# Shaping a nanobody against a Corynebacterium XRE family regulator

The starting design is a nanobody (VHH) that sits against helices and loops of its target, an XRE family transcriptional regulator from Corynebacterium.

Target sequence: MGKTSVENFDAGKFRQIREAAGLSVTDLAKQSGISRGAISQWENGISTPSVARLTAVLAVLDSHASEVLDVVPTDFDLRTLRILSGLTRSDVATFLKLSESGWGDIERGTTPLSVARIEPLSKLLGTDQTTIVRAAQRTIDNNR

Starting nanobody: EVQLVESGGGLVQAGGSLRLSCVASGISSLSAALAWYRQPPGNERDWVATINLLGTNYADSVKGRFTVSRDNAKNTLYLQMNSLEPEDTATYYCWDVRKKIWGQGTLVTVSS

Co-folded model of the target and the binder:
């Protein structure tokens, strides 16, 4: 992926949220500043939005990202938390004083997230520690 | 070049409310992940609230009293602060998480 695209994006849920808001694709494009073509491609499953573009359209729709993902928040893994926080792997690695491969191993579930890193990571990602612990466990479980 | 400018700080009595704003200047939009921090006199900056695609999250000390929001059309981040306490006295900074830039800060003083 050339940019930070939102994994697990659910095109059908996105369309439903737009329709429930009473907005046409054209209306949403005008209000969000995102092209009609991009929104149409997302709804037809041709492409997925970047974090920046999804943020813009969800602000218009007054909706949270959890409403347009095919994974429920209790099933989010560490990769999902990082992506939805708007951060690259390099951003997290630098903050935690890890190599990119070191963070990559944690995100893949081959190396556990150490207890000492839970609080710093929760502050960096802007979520509570319970959410980090749950996501870390999910990351390990998904690797098995 | 993007600069963040906070406003809305001031002196308020305990129990009062303030709404802080943070506006990005220039042609760049605010990033998807934005945060408020505060620095009490003589102390380090403490995290207050974050807004991103996960939603909003708050430090325990401000939950239920503070609300973070954003208006992308105005390129502005907000912090609504209700039921203010003297312990909320601090310089409040907005932080663009991806761009790693701070605003200049706005002072909030809560008197008893």
């Amino acid at each position: 992926m050339g940019k930070t695209s939102v994994e697990n994006f659910d095109a059908g849920k996105f369309r439903q949220i737009r329709e429930a808001a009473g907005l046409s694709v054209t209306d949403l494009a005008k209000q969000s500043g995102i092209s009609r073509g991009a929104i149409s491609q997302w709804e037809n499953g041709i492409s997925t939005p970047s974090v920046a573009r999804l943020t813009a359209v969800l602000a218009v729709l007054d909706s949270h990202a959890s409403e347009v993902l095919d994974v429920v928040p209790t099933d989010f893994d560490l990769r999902t938390l990082r992506i939805l926080s708007g951060l690259t792997r390099s951003d997290v690695a630098t903050f935690l004083k890890l190599s990119e491969s070191g963070w990559g191993d944690i995100e893949r579930g081959t190396t556990p997230l150490s207890v000492a890193r839970i609080e710093p990571l929760s502050k960096l990602l802007g979520t509570d520690q319970t959410t980090i612990v749950r996501a870390a466990q999910r990351t390990i479980d998904n690797n098995r | 070049e993007v600069q963040l400018v906070e406003s809305g700080g001031g002196l308020v009595q305990a129990g009062g409310s303030l709404r802080l704003s943070c506006v990005a200047s220039g042609i760049s939009s605010l990033s998807a992940a934005l945060a408020w921090y505060r620095q009490p006199p003589g102390n380090e900056r403490d995290w207050v609230a974050t807004i991103n695609l996960l939603g909003t999250n708050y430090a325990d000390s401000v939950k239920g009293r503070f609300t973070v929001s954003r208006d992308n059309a105005k390129n502005t981040l907000y912090l609504q602060m209700n039921s203010l306490e003297p312990e909320d006295t601090a310089t409040y900074y907005c932080w663009d998480v991806r761009k790693k830039i701070w605003g200049q800060g706005t002072l909030v003083t809560v008197s008893s």

Numbering runs sequentially along each chain, without an antibody scheme. All structures are modelled, and every effect on binding is a computed judgment of the interface, not a measurement.

The binder's CDR2 makes most contacts: Leu53 and Leu54 pack around target Leu84, while Thr50, Asn52 and Asn57 meet target Leu125 to Thr127. In CDR1, Ala32 rests on target Thr55. In CDR3, Val97 touches target Leu87, and Arg98 and Lys100 form salt bridges with target Asp91.

Each design applies substitutions to the running best, initially this nanobody, and is compared with it.

## Design 1

Binder Ala33 grazes target Ser85, while Asn57 packs on target Gly126 and Thr127 and hydrogen-bonds to the Gly126 backbone. How does Ala33Tyr + Asn57Gly fare?

Result: The calculation favors it, making it the running best. Tyr33 packs on target Ser85, Leu87 and Leu124 and hydrogen-bonds to the Leu124 backbone. Gly57 only brushes the target, so the ring's added reach probably outweighs the lost contacts.

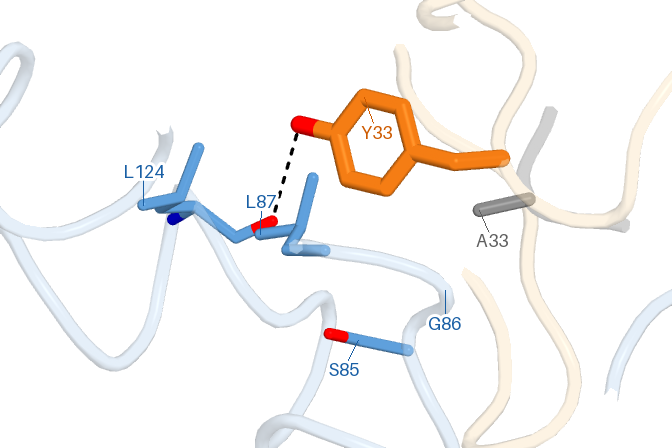
Ala33Tyr beside target Ser85, Leu87 and Leu124, with the old side chain gray, the new one orange and target residues blue. Dashes in these pictures mark polar contacts in a single prediction; some don't hold up in repeat predictions, and the text doesn't count them.

## Design 2

Binder Ala32 lightly touches target Val51, Thr55, Ser85 and Gly86; Leu53 packs on target Val51, Thr55, Ala65 and Leu84. What does Ala32Leu + Leu53Gly do?

Result: It is disfavored and set aside. Gly53 makes a backbone hydrogen bond with target Leu84, and Leu32 only skims target Leu84 to Gly86. In this pose, the lost packing seems to go unreplaced.

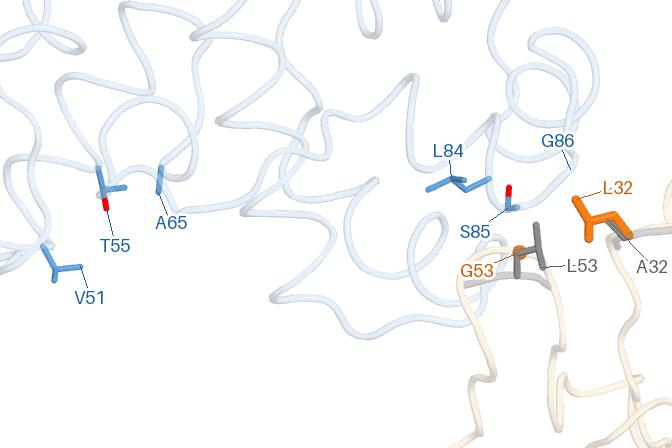
Ala32Leu + Leu53Gly near target Val51, Thr55 and Leu84.

## Design 3

Binder Leu34 has no consistent target contact, and Gly57 brushes target Gly126. What follows from Leu34Ala + Gly57Asn?

Result: The pair is strongly disfavored and dropped, with no reliable pose. Position 34 typically faces a nanobody's core, so shrinking it may unsettle CDR1.

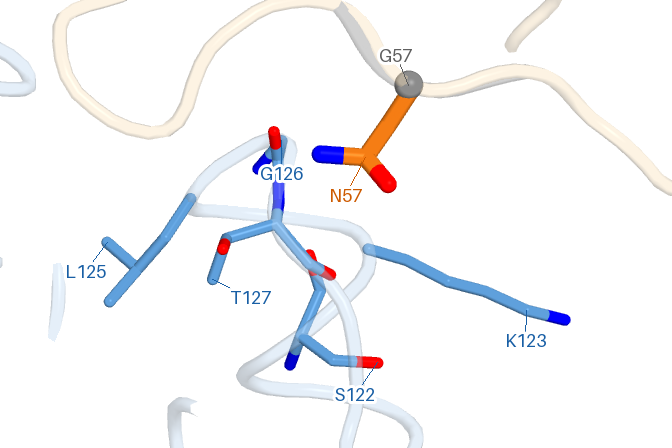
Gly57Asn overlaid on the earlier pose, near target Gly126 and Thr127.

## Design 4

Binder Leu54 packs on target Leu81 and Leu84, and Arg98 pairs with target Asp91. How does Leu54Ile + Arg98Leu compare?

Result: Favored by the calculation, it becomes the running best. Ile54 adds target Leu125 to its contacts, and Leu98 packs on target Gly86 and Leu87, which binder Val97 leaves. Tyr33 gains packing on target Leu125 and a hydrogen bond to the Gly126 backbone. Better nonpolar fit plausibly repays the lost salt bridge.

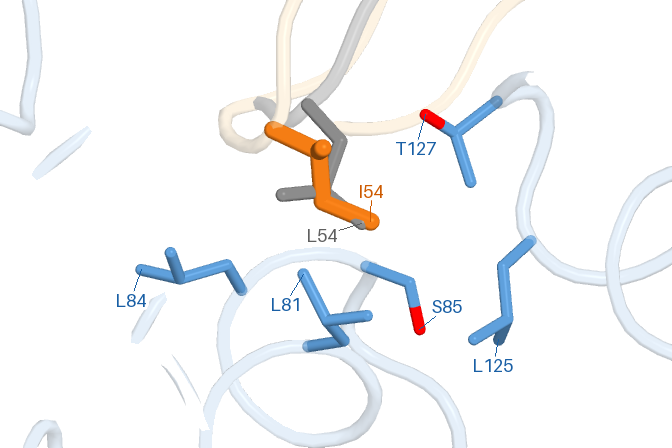
Leu54Ile among target Leu81, Leu84 and Leu125.

## Design 5

Binder Thr56 and Gly57 both graze target Gly126. What happens with Thr56Ile + Gly57Asn?

Result: This design is favored and carried forward. Ile56 has no lasting contact, while the restored Asn57 packs on target Thr127, a possible source of the gain. Since asparagine is tolerated here, Leu34Ala is the likelier cause of design 3's outcome.

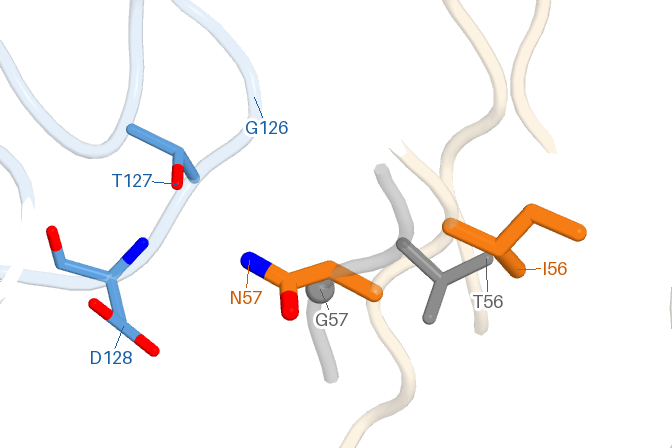
Thr56Ile + Gly57Asn beside target Gly126 and Thr127.

## Design 6

Binder Leu53 packs on target Val51, Leu54, Thr55, Ala65 and Leu84, with a backbone hydrogen bond to Leu84. Binder Lys99 has no regular contact. How is Leu53Gly + Lys99Asn judged?

Result: The calculation disfavors it, so design 5 stays. Gly53 keeps only the hydrogen bond, Asn99 gains nothing, and binder Ile54 loses contact with target Ser85. Removing leucine probably leaves a hydrophobic patch uncovered.

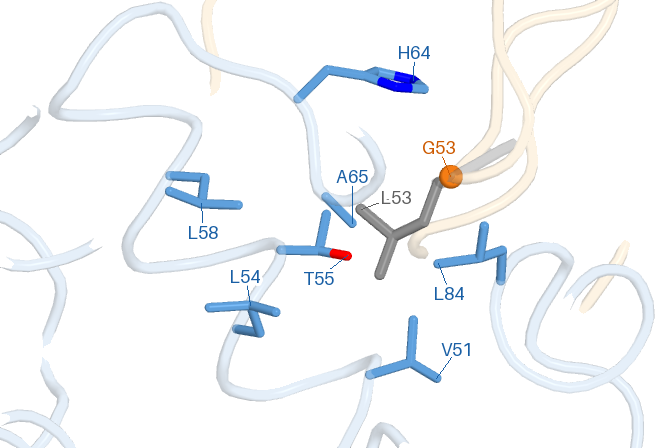
Leu53Gly facing target Val51, Leu54, Thr55, Ala65 and Leu84.

## Design 7

Binder Ala32 packs on target Val51 and Thr55, Leu53 covers the patch just described, and Lys100 now lacks a steady partner. What comes of Ala32Leu + Leu53Gly + Lys100Asn?

Result: The combination is favored and becomes the running best. Leu32 packs on target Val51, Ala52, Thr55, Ser85 and Gly86, while Gly53 forms backbone hydrogen bonds with target Ala65, Ser66 and Leu84. Binder Ile54 gains a backbone hydrogen bond to target Ser66 and trades Ser85 for Thr127. Ile56 reaches target His64; Asn100 stays free.

Leu32 appears to take over the packing while glycine lets CDR2 settle closer. The same pair is disfavored in design 2, so the intervening substitutions or Lys100Asn probably matter.

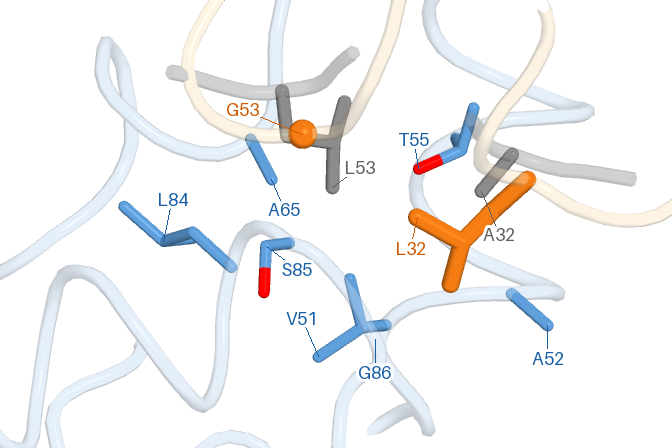
Ala32Leu + Leu53Gly near target Val51, Thr55, Ala65 and Leu84.

## Design 8

Binder Leu32 covers target Val51 and Thr55, and Gly53 bonds to the target backbone. How does Leu32Tyr + Gly53Ser perform?

Result: It is heavily disfavored, leaving design 7 in place. No dependable pose emerges; either larger side chain could crowd this close fit.

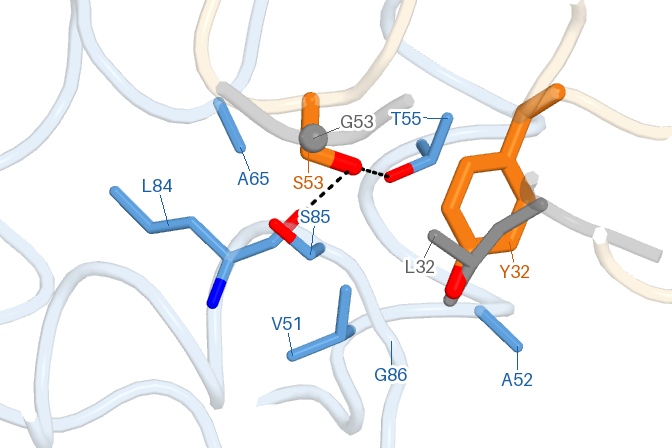
Leu32Tyr + Gly53Ser near target Val51, Thr55 and Leu84.

## Design 9

Binder Tyr33 hydrogen-bonds to the backbone of target Leu124 and Gly126, and Gly53 to that of target Ala65, Ser66 and Leu84. What is the effect of Tyr33Phe + Gly53Tyr?

Result: The calculation strongly disfavors the pair, which is discarded. Its placement is uncertain. Phenylalanine lacks tyrosine's hydrogen-bonding hydroxyl, and a ring at 53 may not fit alongside Leu32.

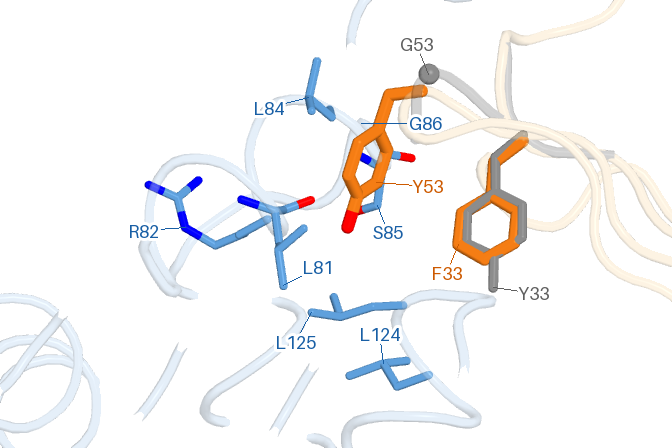
Tyr33Phe + Gly53Tyr overlaid on the earlier pose, near target Leu84, Ser85 and Leu124.

## Design 10

Binder Tyr33 also packs on target Ser85, Leu124 and Leu125, and Asn57 on target Thr127. Where does Tyr33Ile + Asn57His lead?

Result: Sharply disfavored, it yields no trustworthy pose and is not kept. Isoleucine offers neither tyrosine's reach nor its hydroxyl, a plausible cause, though histidine may contribute.

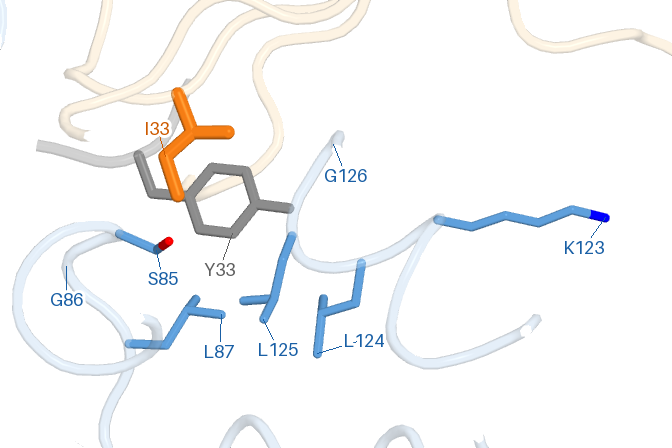
Tyr33Ile beside target Ser85, Leu124 and Gly126.

## Design 11

Binder Thr50 rests on target Gly126, and Gly55 skims target His64. How does Thr50Leu + Gly55Thr turn out?

Result: Design 7 remains, as this pair is strongly disfavored and cannot be placed confidently. Leucine may crowd the target loop, or threonine may strain a CDR2 turn that relies on glycine.

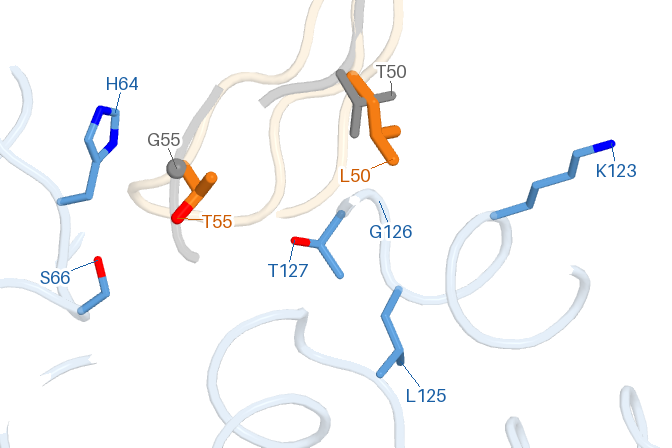
Thr50Leu + Gly55Thr overlaid on the earlier pose, near target His64 and Gly126.

## Design 12

Binder Ile54 packs on target Leu81, Leu84, Leu125 and Thr127; Gly55 grazes target His64, and Ile56 packs against it. What does Ile54Arg + Gly55Asp + Ile56Tyr bring?

Result: It is heavily disfavored and dropped, without a reliable pose. Placing a charge among leucines is probably costly, but the three substitutions cannot be separated.

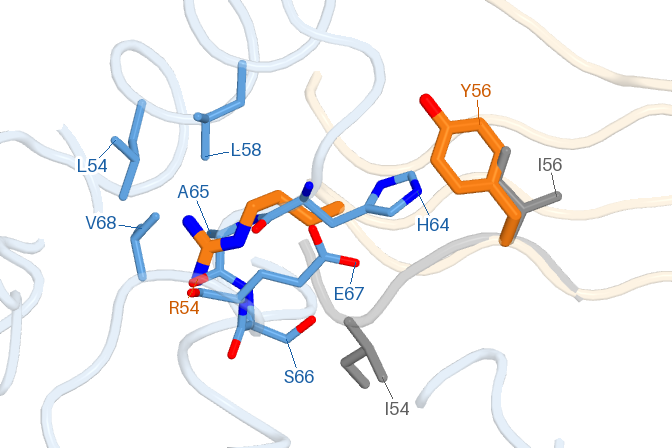
Ile54Arg and Ile56Tyr overlaid on the earlier pose, near target His64, Ala65 and Ser66.

## Design 13

Binder Leu32 spans target Val51, Ala52 and Thr55, while Gly55 brushes target His64. How does Leu32Asn + Gly55Thr compare?

Result: The calculation strongly disfavors it and settles on no pose, so design 7 holds. Polar asparagine may suit this largely nonpolar patch poorly, and Gly55Thr, shared with design 11, is also suspect.

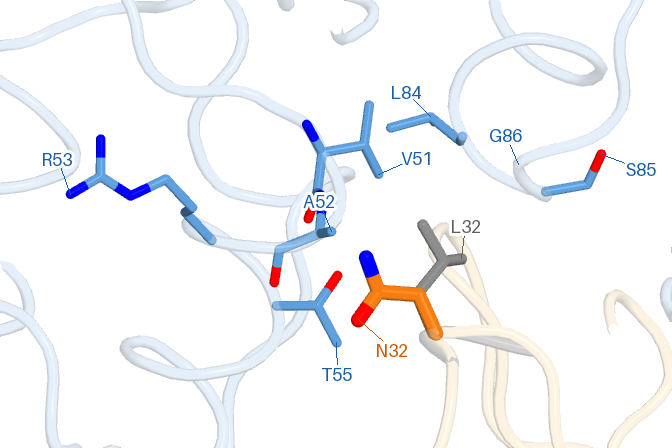
Leu32Asn overlaid on the earlier pose, near target Val51, Ala52 and Thr55.

## Design 14

Binder Tyr33 and Ile54 both pack on target Leu125, with Ile54 also meeting target Leu81 and Leu84. What happens with Tyr33Leu + Ile54Trp?

Result: This pair is sharply disfavored and set aside, its pose unresolved. Leucine cannot make tyrosine's side-chain hydrogen bonds, and tryptophan may overfill the space between the target's leucines.

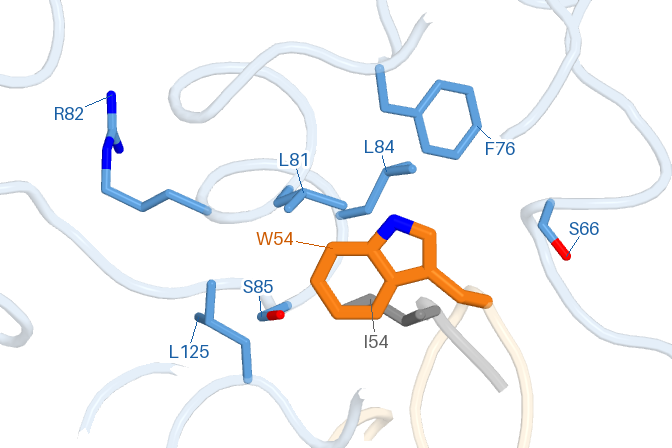
Ile54Trp near target Leu81, Leu84 and Leu125.

## Design 15

Binder Asn52 packs on target Ser85 and hydrogen-bonds to the target Leu125 backbone; Ile54's backbone bonds to target Ser66. How does Asn52Ser + Ile54Pro fare?

Result: It is strongly disfavored and not kept, with no credible pose. Serine may be too short for asparagine's bond, while proline lacks a backbone NH and could distort CDR2.

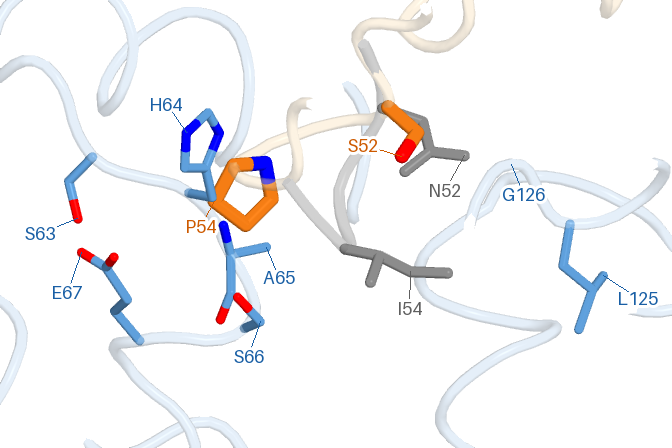
Asn52Ser + Ile54Pro overlaid on the earlier pose, near target Ser66 and Leu125.

## The best design and what the target wants

Design 7 is the overall best, strongly favored over the start and with a confidently predicted interface. It carries Ala32Leu + Ala33Tyr + Leu53Gly + Leu54Ile + Thr56Ile + Arg98Leu + Lys100Asn.

Final nanobody: EVQLVESGGGLVQAGGSLRLSCVASGISSLSLYLAWYRQPPGNERDWVATINGIGINYADSVKGRFTVSRDNAKNTLYLQMNSLEPEDTATYYCWDVLKNIWGQGTLVTVSS

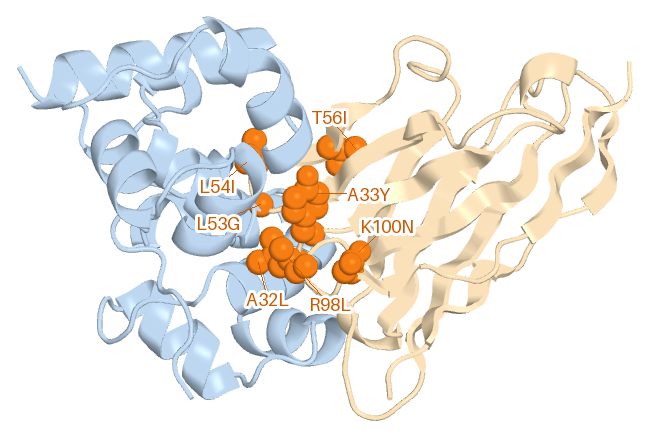
The final complex, with the target pale blue, the binder pale orange and side chains that differ from the start as orange spheres.

Because substitutions always come in groups, individual roles are inferred. The predictions favor medium-sized hydrophobic side chains on the binder: Leu32 over target Val51 and Thr55, Ile54 among target Leu81, Leu84 and Leu125, and Leu98 against target Leu87.

They also favor hydrogen bonds to the target's backbone, made by binder Tyr33, Asn52 and Gly53, although that glycine is favored only with Leu32 and the accompanying substitutions. Binder Thr50, Ile56 and Asn57 add packing, as do framework Arg70 and Asn72. The starting salt bridges appear dispensable.

In this arrangement, the predictions argue against replacing binder Tyr33 or Gly55, shrinking Leu34 or Asn52, enlarging Thr50 or Gly53, placing polar or aromatic residues at 32, and putting charge, bulk or proline at 54.